User: The target is a bacterial polyketide cyclase.

Target sequence: MSIKVAITVKDSLEHVWECWTQPDHIKEWYHAADTWYVPSAESDFKEGGAFKTRMAAMDKSGAFDFAGTFTSIVKHERIAFTLDDGRKVLVKFEEDEDGINITEEFDAAPGQAPDAQQMGWQLILRSFKSYVEN

Starting nanobody, numbered sequentially like the target: QVQLQESGGGLVQAGGSLRLSCAASGSLSSFVVFGWYRQAPGKEREQVAGITSNGELMYADSVKGRFTISRDNDTVYLQMNSLKPEDTAVYYCAAFREIKGEPFLLRIYWGQGTQVTVSS

The predicted pose of the binder on its target:
Amino acid sequence: MSIKVAITVKDSLEHVWECWTQPDHIKEWYHAADTWYVPSAESDFKEGGAFKTRMAAMDKSGAFDFAGTFTSIVKHERIAFTLDDGRKVLVKFEEDEDGINITEEFDAAPGQAPDAQQMGWQLILRSFKSYVEN
Amino acid sequence: QVQLQESGGGLVQAGGSLRLSCAASGSLSSFVVFGWYRQAPGKEREQVAGITSNGELMYADSVKGRFTISRDNDTVYLQMNSLKPEDTAVYYCAAFREIKGEPFLLRIYWGQGTQVTVSS
Repeated sequence: MSIKVAITVKDSLEHVWECWTQPDHIKEWYHAADTWYVPSAESDFKEGGAFKTRMAAMDKSGAFDFAGTFTSIVKHERIAFTLDDGRKVLVKFEEDEDGINITEEFDAAPGQAPDAQQMGWQLILRSFKSYVEN
Repeated sequence: QVQLQESGGGLVQAGGSLRLSCAASGSLSSFVVFGWYRQAPGKEREQVAGITSNGELMYADSVKGRFTISRDNDTVYLQMNSLKPEDTAVYYCAAFREIKGEPFLLRIYWGQGTQVTVSS
């Protein structure tokens, strides 16, 4: 079962791609709420390369590694990866007159409500939009 | 726990308007997103609109420009204008809360649903 989320970012494709892919940018936006932050992000940004984004709660209640391996990268068009738990993710970038349309399609985690997962990933996309546009 | 109750559904002619309300039995101050979903007969439930705790708005393309989500304390509203027969569905209110220590996990609270029927 796959879940899809999307957002439109009003900026250049080059800047959107840079903010999405560069660890120094990722550290600033990769959270669903301001109660979380990213103490570290690593990316060997090539097909077969590994990435790891560590997220931590501000109140120290938990930490989580969002990590996997890139399986396809087409500059300014798409990024595919497999998470360490085997779930596949496809991110697409498409420019039109409204800006850059970003879509993420990902395998649902078992044992969690699909609508809850969709909203969590959507909130991270909204953090990205806010970061890039402000 | 928190219970959500929708109201304001009914029968309306195409081009008409309805305003849905979602009242909470408890405080919504601890939730991060509030939303409206709908399910038409034979179709999967879909998000219609959402509002984050800091006021950011989300709309499905099919309703953008016609529907407006808003919140006043513990009540969430959906103003539906220029209604079409395709908007016929059961509308559900939803509220999303963070699960402590889990950055991607949200807990959803659902309302019971209210029927909206748009006749041609």

Every structure and binding outcome discussed here is computed rather than measured.

What does L106V do? This CDR3 leucine of the binder rests against target M119.

Model: The variant is predicted to bind more weakly. Valine keeps target M119 and adds A116, so lost contacts are not the explanation, though its shorter, beta-branched shape may fit less well. Only predicted gains are carried forward, so the starting design remains the parent.

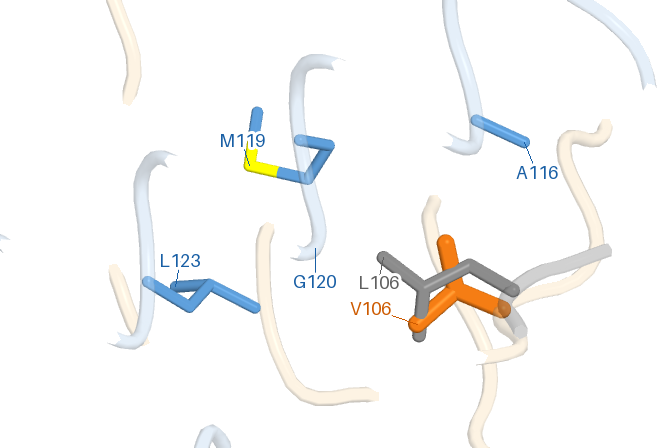
L106V near target A116, M119, G120 and L123, with the old side chain gray, the new one orange and target residues blue. Dashes in these pictures mark polar contacts in a single prediction; the text goes by what most predictions agree on, which may be fewer bonds.

User: What about V33I, F96L and E98R together? V33 in CDR1 touches target M119 and L123. In CDR3, F96 touches target M119 and E98 hydrogen-bonds to target T35.

Model: They bring a large predicted loss. No reliable binding arrangement emerges, so the new contacts are unknown and no single substitution can be blamed.

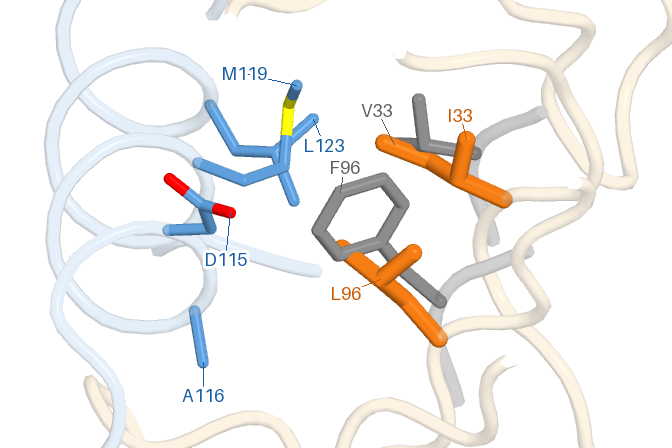
V33I and F96L with target D115, A116, M119 and L123.

User: And K100R, where the CDR3 lysine lies against target S61?

Model: It is predicted to be tolerated. Arginine meets the same serine, and one long, positive side chain probably stands in for the other.

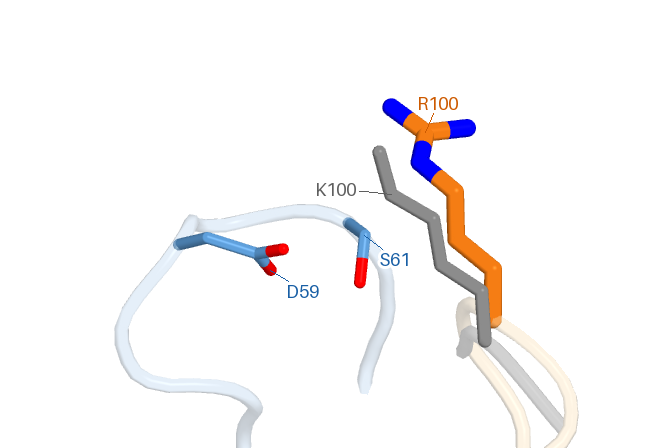
K100R beside target D59 and S61.

User: How does F96L fare alone, replacing the ring that sits on target M119?

Model: It is predicted to be damaging. Leucine still reaches that methionine, and binder V32 now meets target L123. The broad aromatic face may cover the methionine better than leucine can.

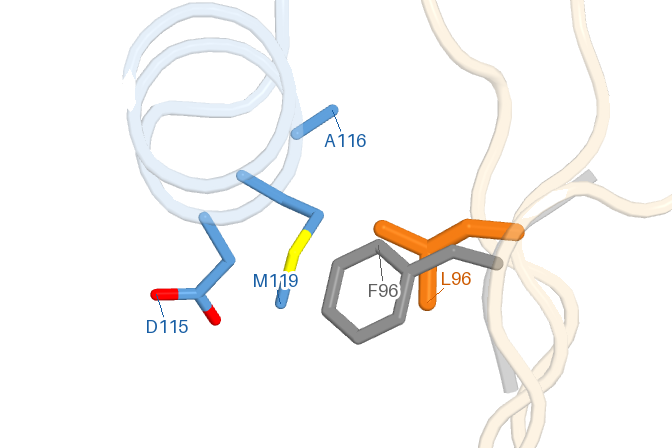
F96L with target D115, A116 and M119.

User: What if the leucine on target M119 becomes its isomer, in L106I?

Model: Weaker binding is predicted. Isoleucine contacts target A116 instead of M119. Together with valine, this suggests that branching next to the backbone suits the position poorly.

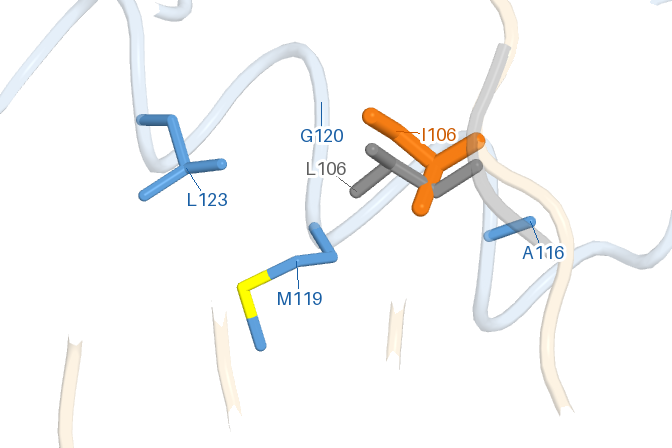
L106I among target A116, M119, G120 and L123.

User: How about V32N, F104V and I108Y? V32 in CDR1 grazes target L123. In CDR3, F104 nestles among target Y30, M55, F64, F66, W121 and I124, while I108 meets target D115 and A116.

Model: This variant is predicted to bind far more weakly. The asparagine brushes target A33, the valine contacts only target G120 and I124, and the tyrosine lies on target A113 and A116. Binder L105 picks up target A116, while binder M58 leaves target M119. A partly filled hydrophobic pocket could contribute, but the three effects cannot be separated.

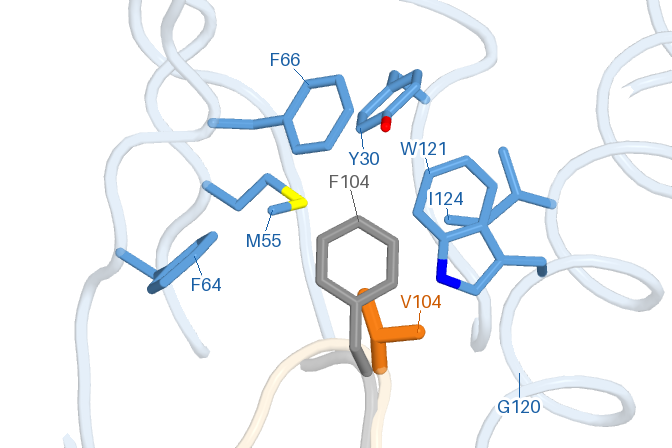
F104V with target Y30, M55, F64, F66, G120, W121 and I124.

User: What happens with E102L, P103A and L106W in CDR3? E102 skims target W36, P103 sits against target W36, M55 and F64, and L106 touches target M119.

Model: The combination is a predicted loss. The new leucine still only skims target W36, and the alanine loses target M55. Tryptophan spreads over target A32, M119, G120 and L123. Binder F96 adds target A116, and binder K100 forms a salt bridge with target D59. Losing proline's rigidity or accommodating tryptophan's bulk might outweigh these additions, though neither is tested alone.

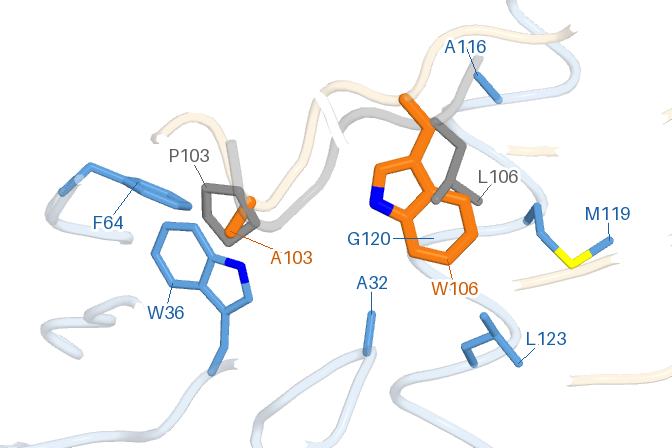
L106W and P103A with target residues including W36, F64, M119 and L123.

User: What does V33E do in place of the valine on target M119 and L123?

Model: It is predicted to bind more weakly. Glutamate keeps target M119, loses L123 and forms a salt bridge with R126. Binder Q47 also hydrogen-bonds to that arginine and binder L105 meets target A116, but binder M58 loses target M119. The new polar bonds probably do not repay the cost of placing a charge against a hydrophobic patch.

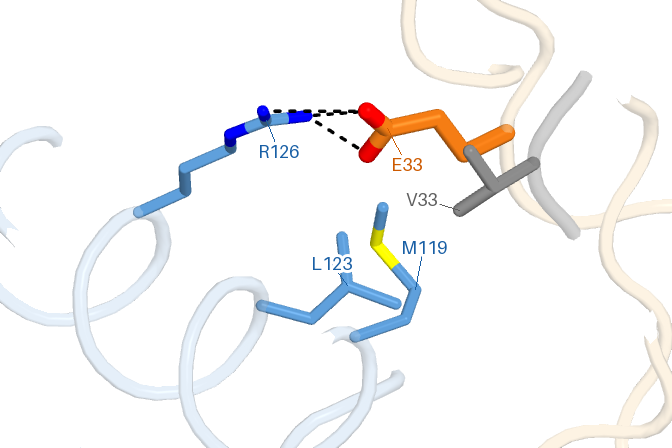
V33E with target M119, L123 and R126.

User: And L57M? This CDR2 leucine makes a backbone hydrogen bond to target R126.

Model: Predicted binding is essentially unchanged. Methionine has only a glancing contact with the arginine, suggesting that the hydrogen bond is not decisive.

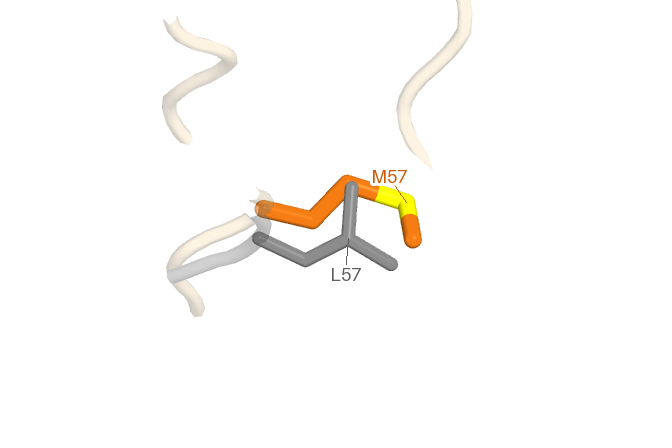
L57M, with no target residue near enough to draw.

User: What about L57V, at that same backbone link to target R126?

Model: Valine is predicted to be tolerated. The hydrogen bond persists, and binder framework residue Y37 gains contact with target D115. The side chain at 57 apparently contributes little.

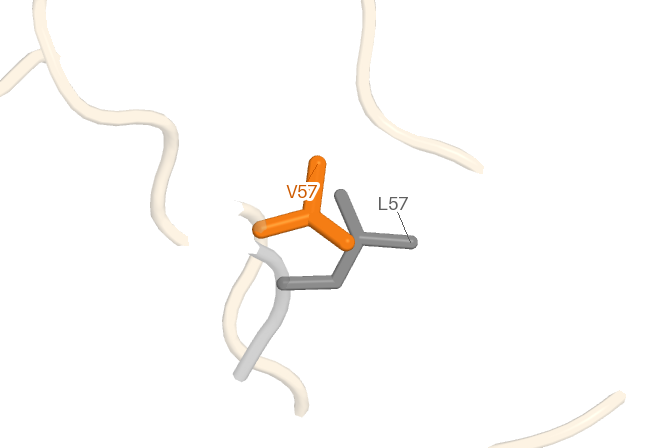
L57V, with no target residue within drawing range.

User: How does F104W fare in the pocket of target Y30, M55, F64, F66, W121 and I124?

Model: It makes little predicted difference. Tryptophan touches the same residues as phenylalanine, and binder K100 gains a salt bridge with target D59. The pocket seems to accept a larger ring without rewarding it.

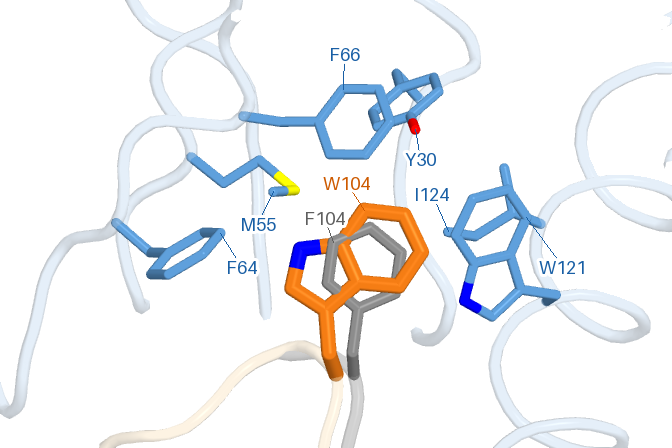
F104W among target Y30, M55, F64, F66, W121 and I124.

User: And G101Y, where the CDR3 glycine lightly brushes target W36, S61 and G62?

Model: This is predicted to be tolerated. Tyrosine leans on target S61, probably burying too little of its ring to help.

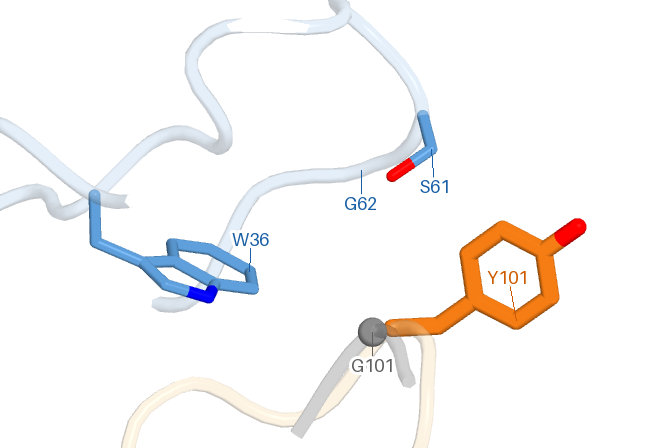
G101Y near target W36, S61 and G62.

User: What if V33F puts a ring where valine meets target M119 and L123?

Model: It is predicted to be severely damaging. Phenylalanine retains target M119 but not L123, and binder M58 comes off target M119. The ring likely crowds a tight space against the target helix.

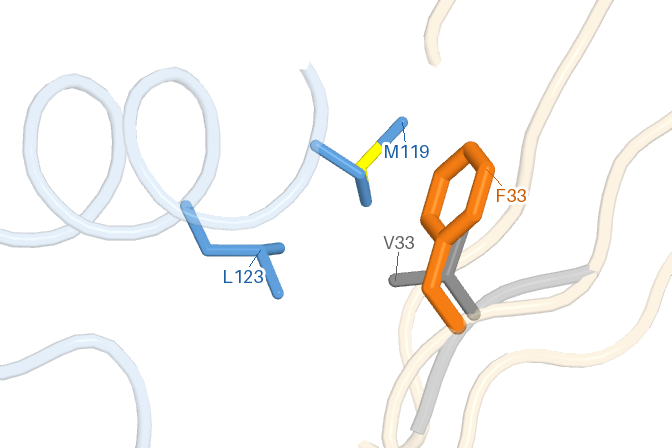
V33F beside target M119 and L123.

User: And V33A, shrinking that valine on target M119 and L123?

Model: Predicted binding stays about level. Alanine keeps only target M119, while binder T52 meets target L123 and binder M58 shifts from target R126 to Q122. Neighbors seem able to compensate for a smaller residue more easily than for a bulky or charged one. The parent is still the starting design.

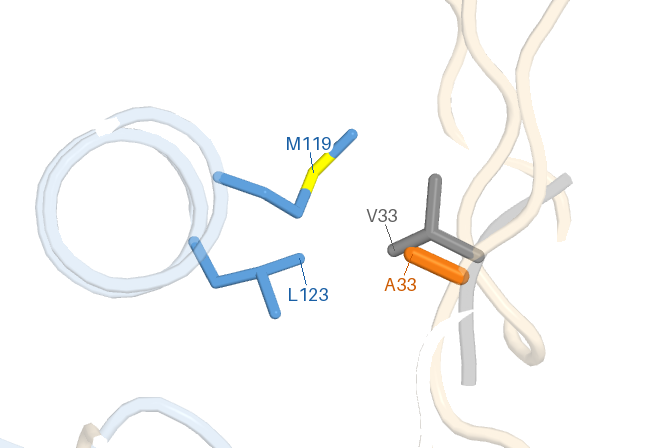
V33A beside target M119 and L123.

User: What does F104G do, removing the ring from target Y30, M55, F64, F66, W121 and I124?

Model: The variant is predicted to bind more tightly and becomes the parent. Glycine gives up the pocket and merely grazes target W36, while binder P103 adds target G62 and A63. Contacts alone hardly explain the gain. Glycine's backbone freedom may let the loop seat its proline better.

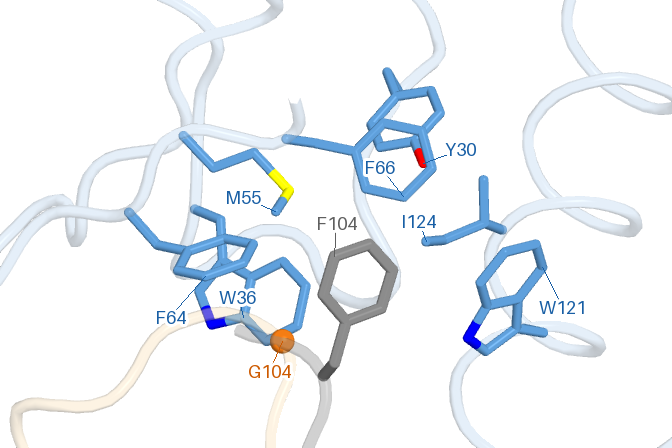
F104G with target Y30, W36, M55, F64, F66, W121 and I124.

User: On that parent, what about N54G, E56G and L105R? In CDR2, N54 has no consistent target contact and E56 forms a salt bridge with target R126. L105 in CDR3 touches target Q112.

Model: Together they are predicted to be advantageous, and all three join F104G in the parent. Binder G54 still has no lasting contact, G56 loses the salt bridge, and R105 stays against target Q112. The glycines may relax the CDR2 turn, or arginine may suit a polar neighbor better, but the contacts do not settle which substitution helps.

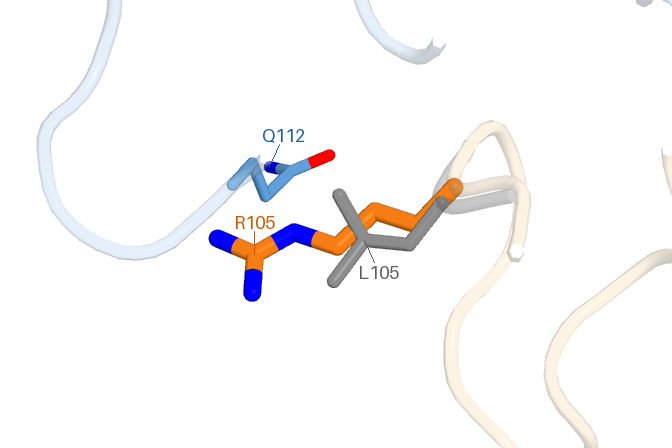
L105R beside target Q112.

User: How do V33E, E98W and L106T fare? V33 touches target M119 and L123, E98 rests on and hydrogen-bonds to target T35, and L106 meets target M119.

Model: Much weaker binding is predicted, so the parent stands. The modelled complex is too uncertain to assign contacts. V33E alone is a predicted loss in the starting design, as are beta-branched residues at 106, so both may contribute. The effect of E98W is unresolved.

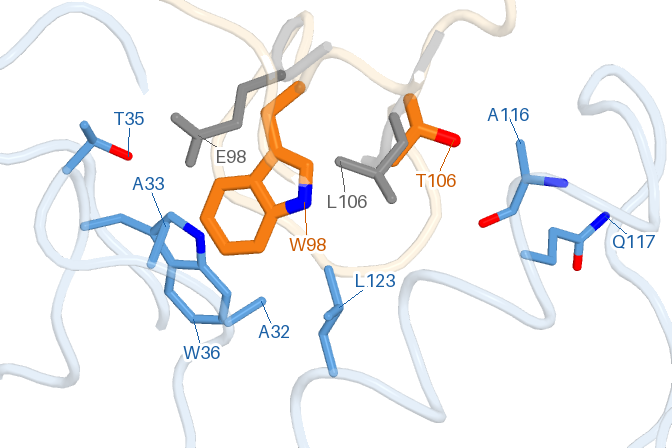
E98W and L106T, with the variant laid onto the parent's pose, near target residues including T35, W36, A116 and L123.

User: Which design is best overall, and what does this target want from a binder?

Model: The best carries N54G, E56G, F104G and L105R. It is predicted to bind far more tightly than the starting design, with a confidently modelled interface.

Its sequence: QVQLQESGGGLVQAGGSLRLSCAASGSLSSFVVFGWYRQAPGKEREQVAGITSGGGLMYADSVKGRFTISRDNDTVYLQMNSLKPEDTAVYYCAAFREIKGEPGRLRIYWGQGTQVTVSS

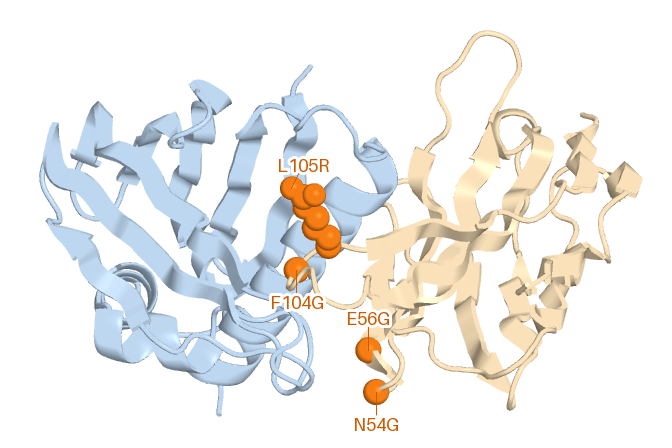
The final complex, with the target pale blue, the binder pale orange and side chains that differ from the start as orange spheres.

The predictions favor a closely fitted hydrophobic cluster around target M119, made by binder V33, M58, F96 and L106. Position 33 does best small and nonpolar, 96 prefers phenylalanine to leucine, and 106 prefers leucine to valine or isoleucine. Nearby, binder Y37 and W110 rest on target D115.

A second patch centers on binder P103, against target W36, M55, F64 and their neighbors. Binder E98, K100 and G101 add polar links to target T35, D59 and S61 respectively, though their individual worth is not established. Glycine is favored over an aromatic at binder position 104, and G54, G56 and R105 are favored as a set. Positions 57, 100 and 101 accept the replacements tried.

The predictions argue against bulk or negative charge at binder position 33, beta-branching at 106, and judging a substitution simply by the contacts it adds.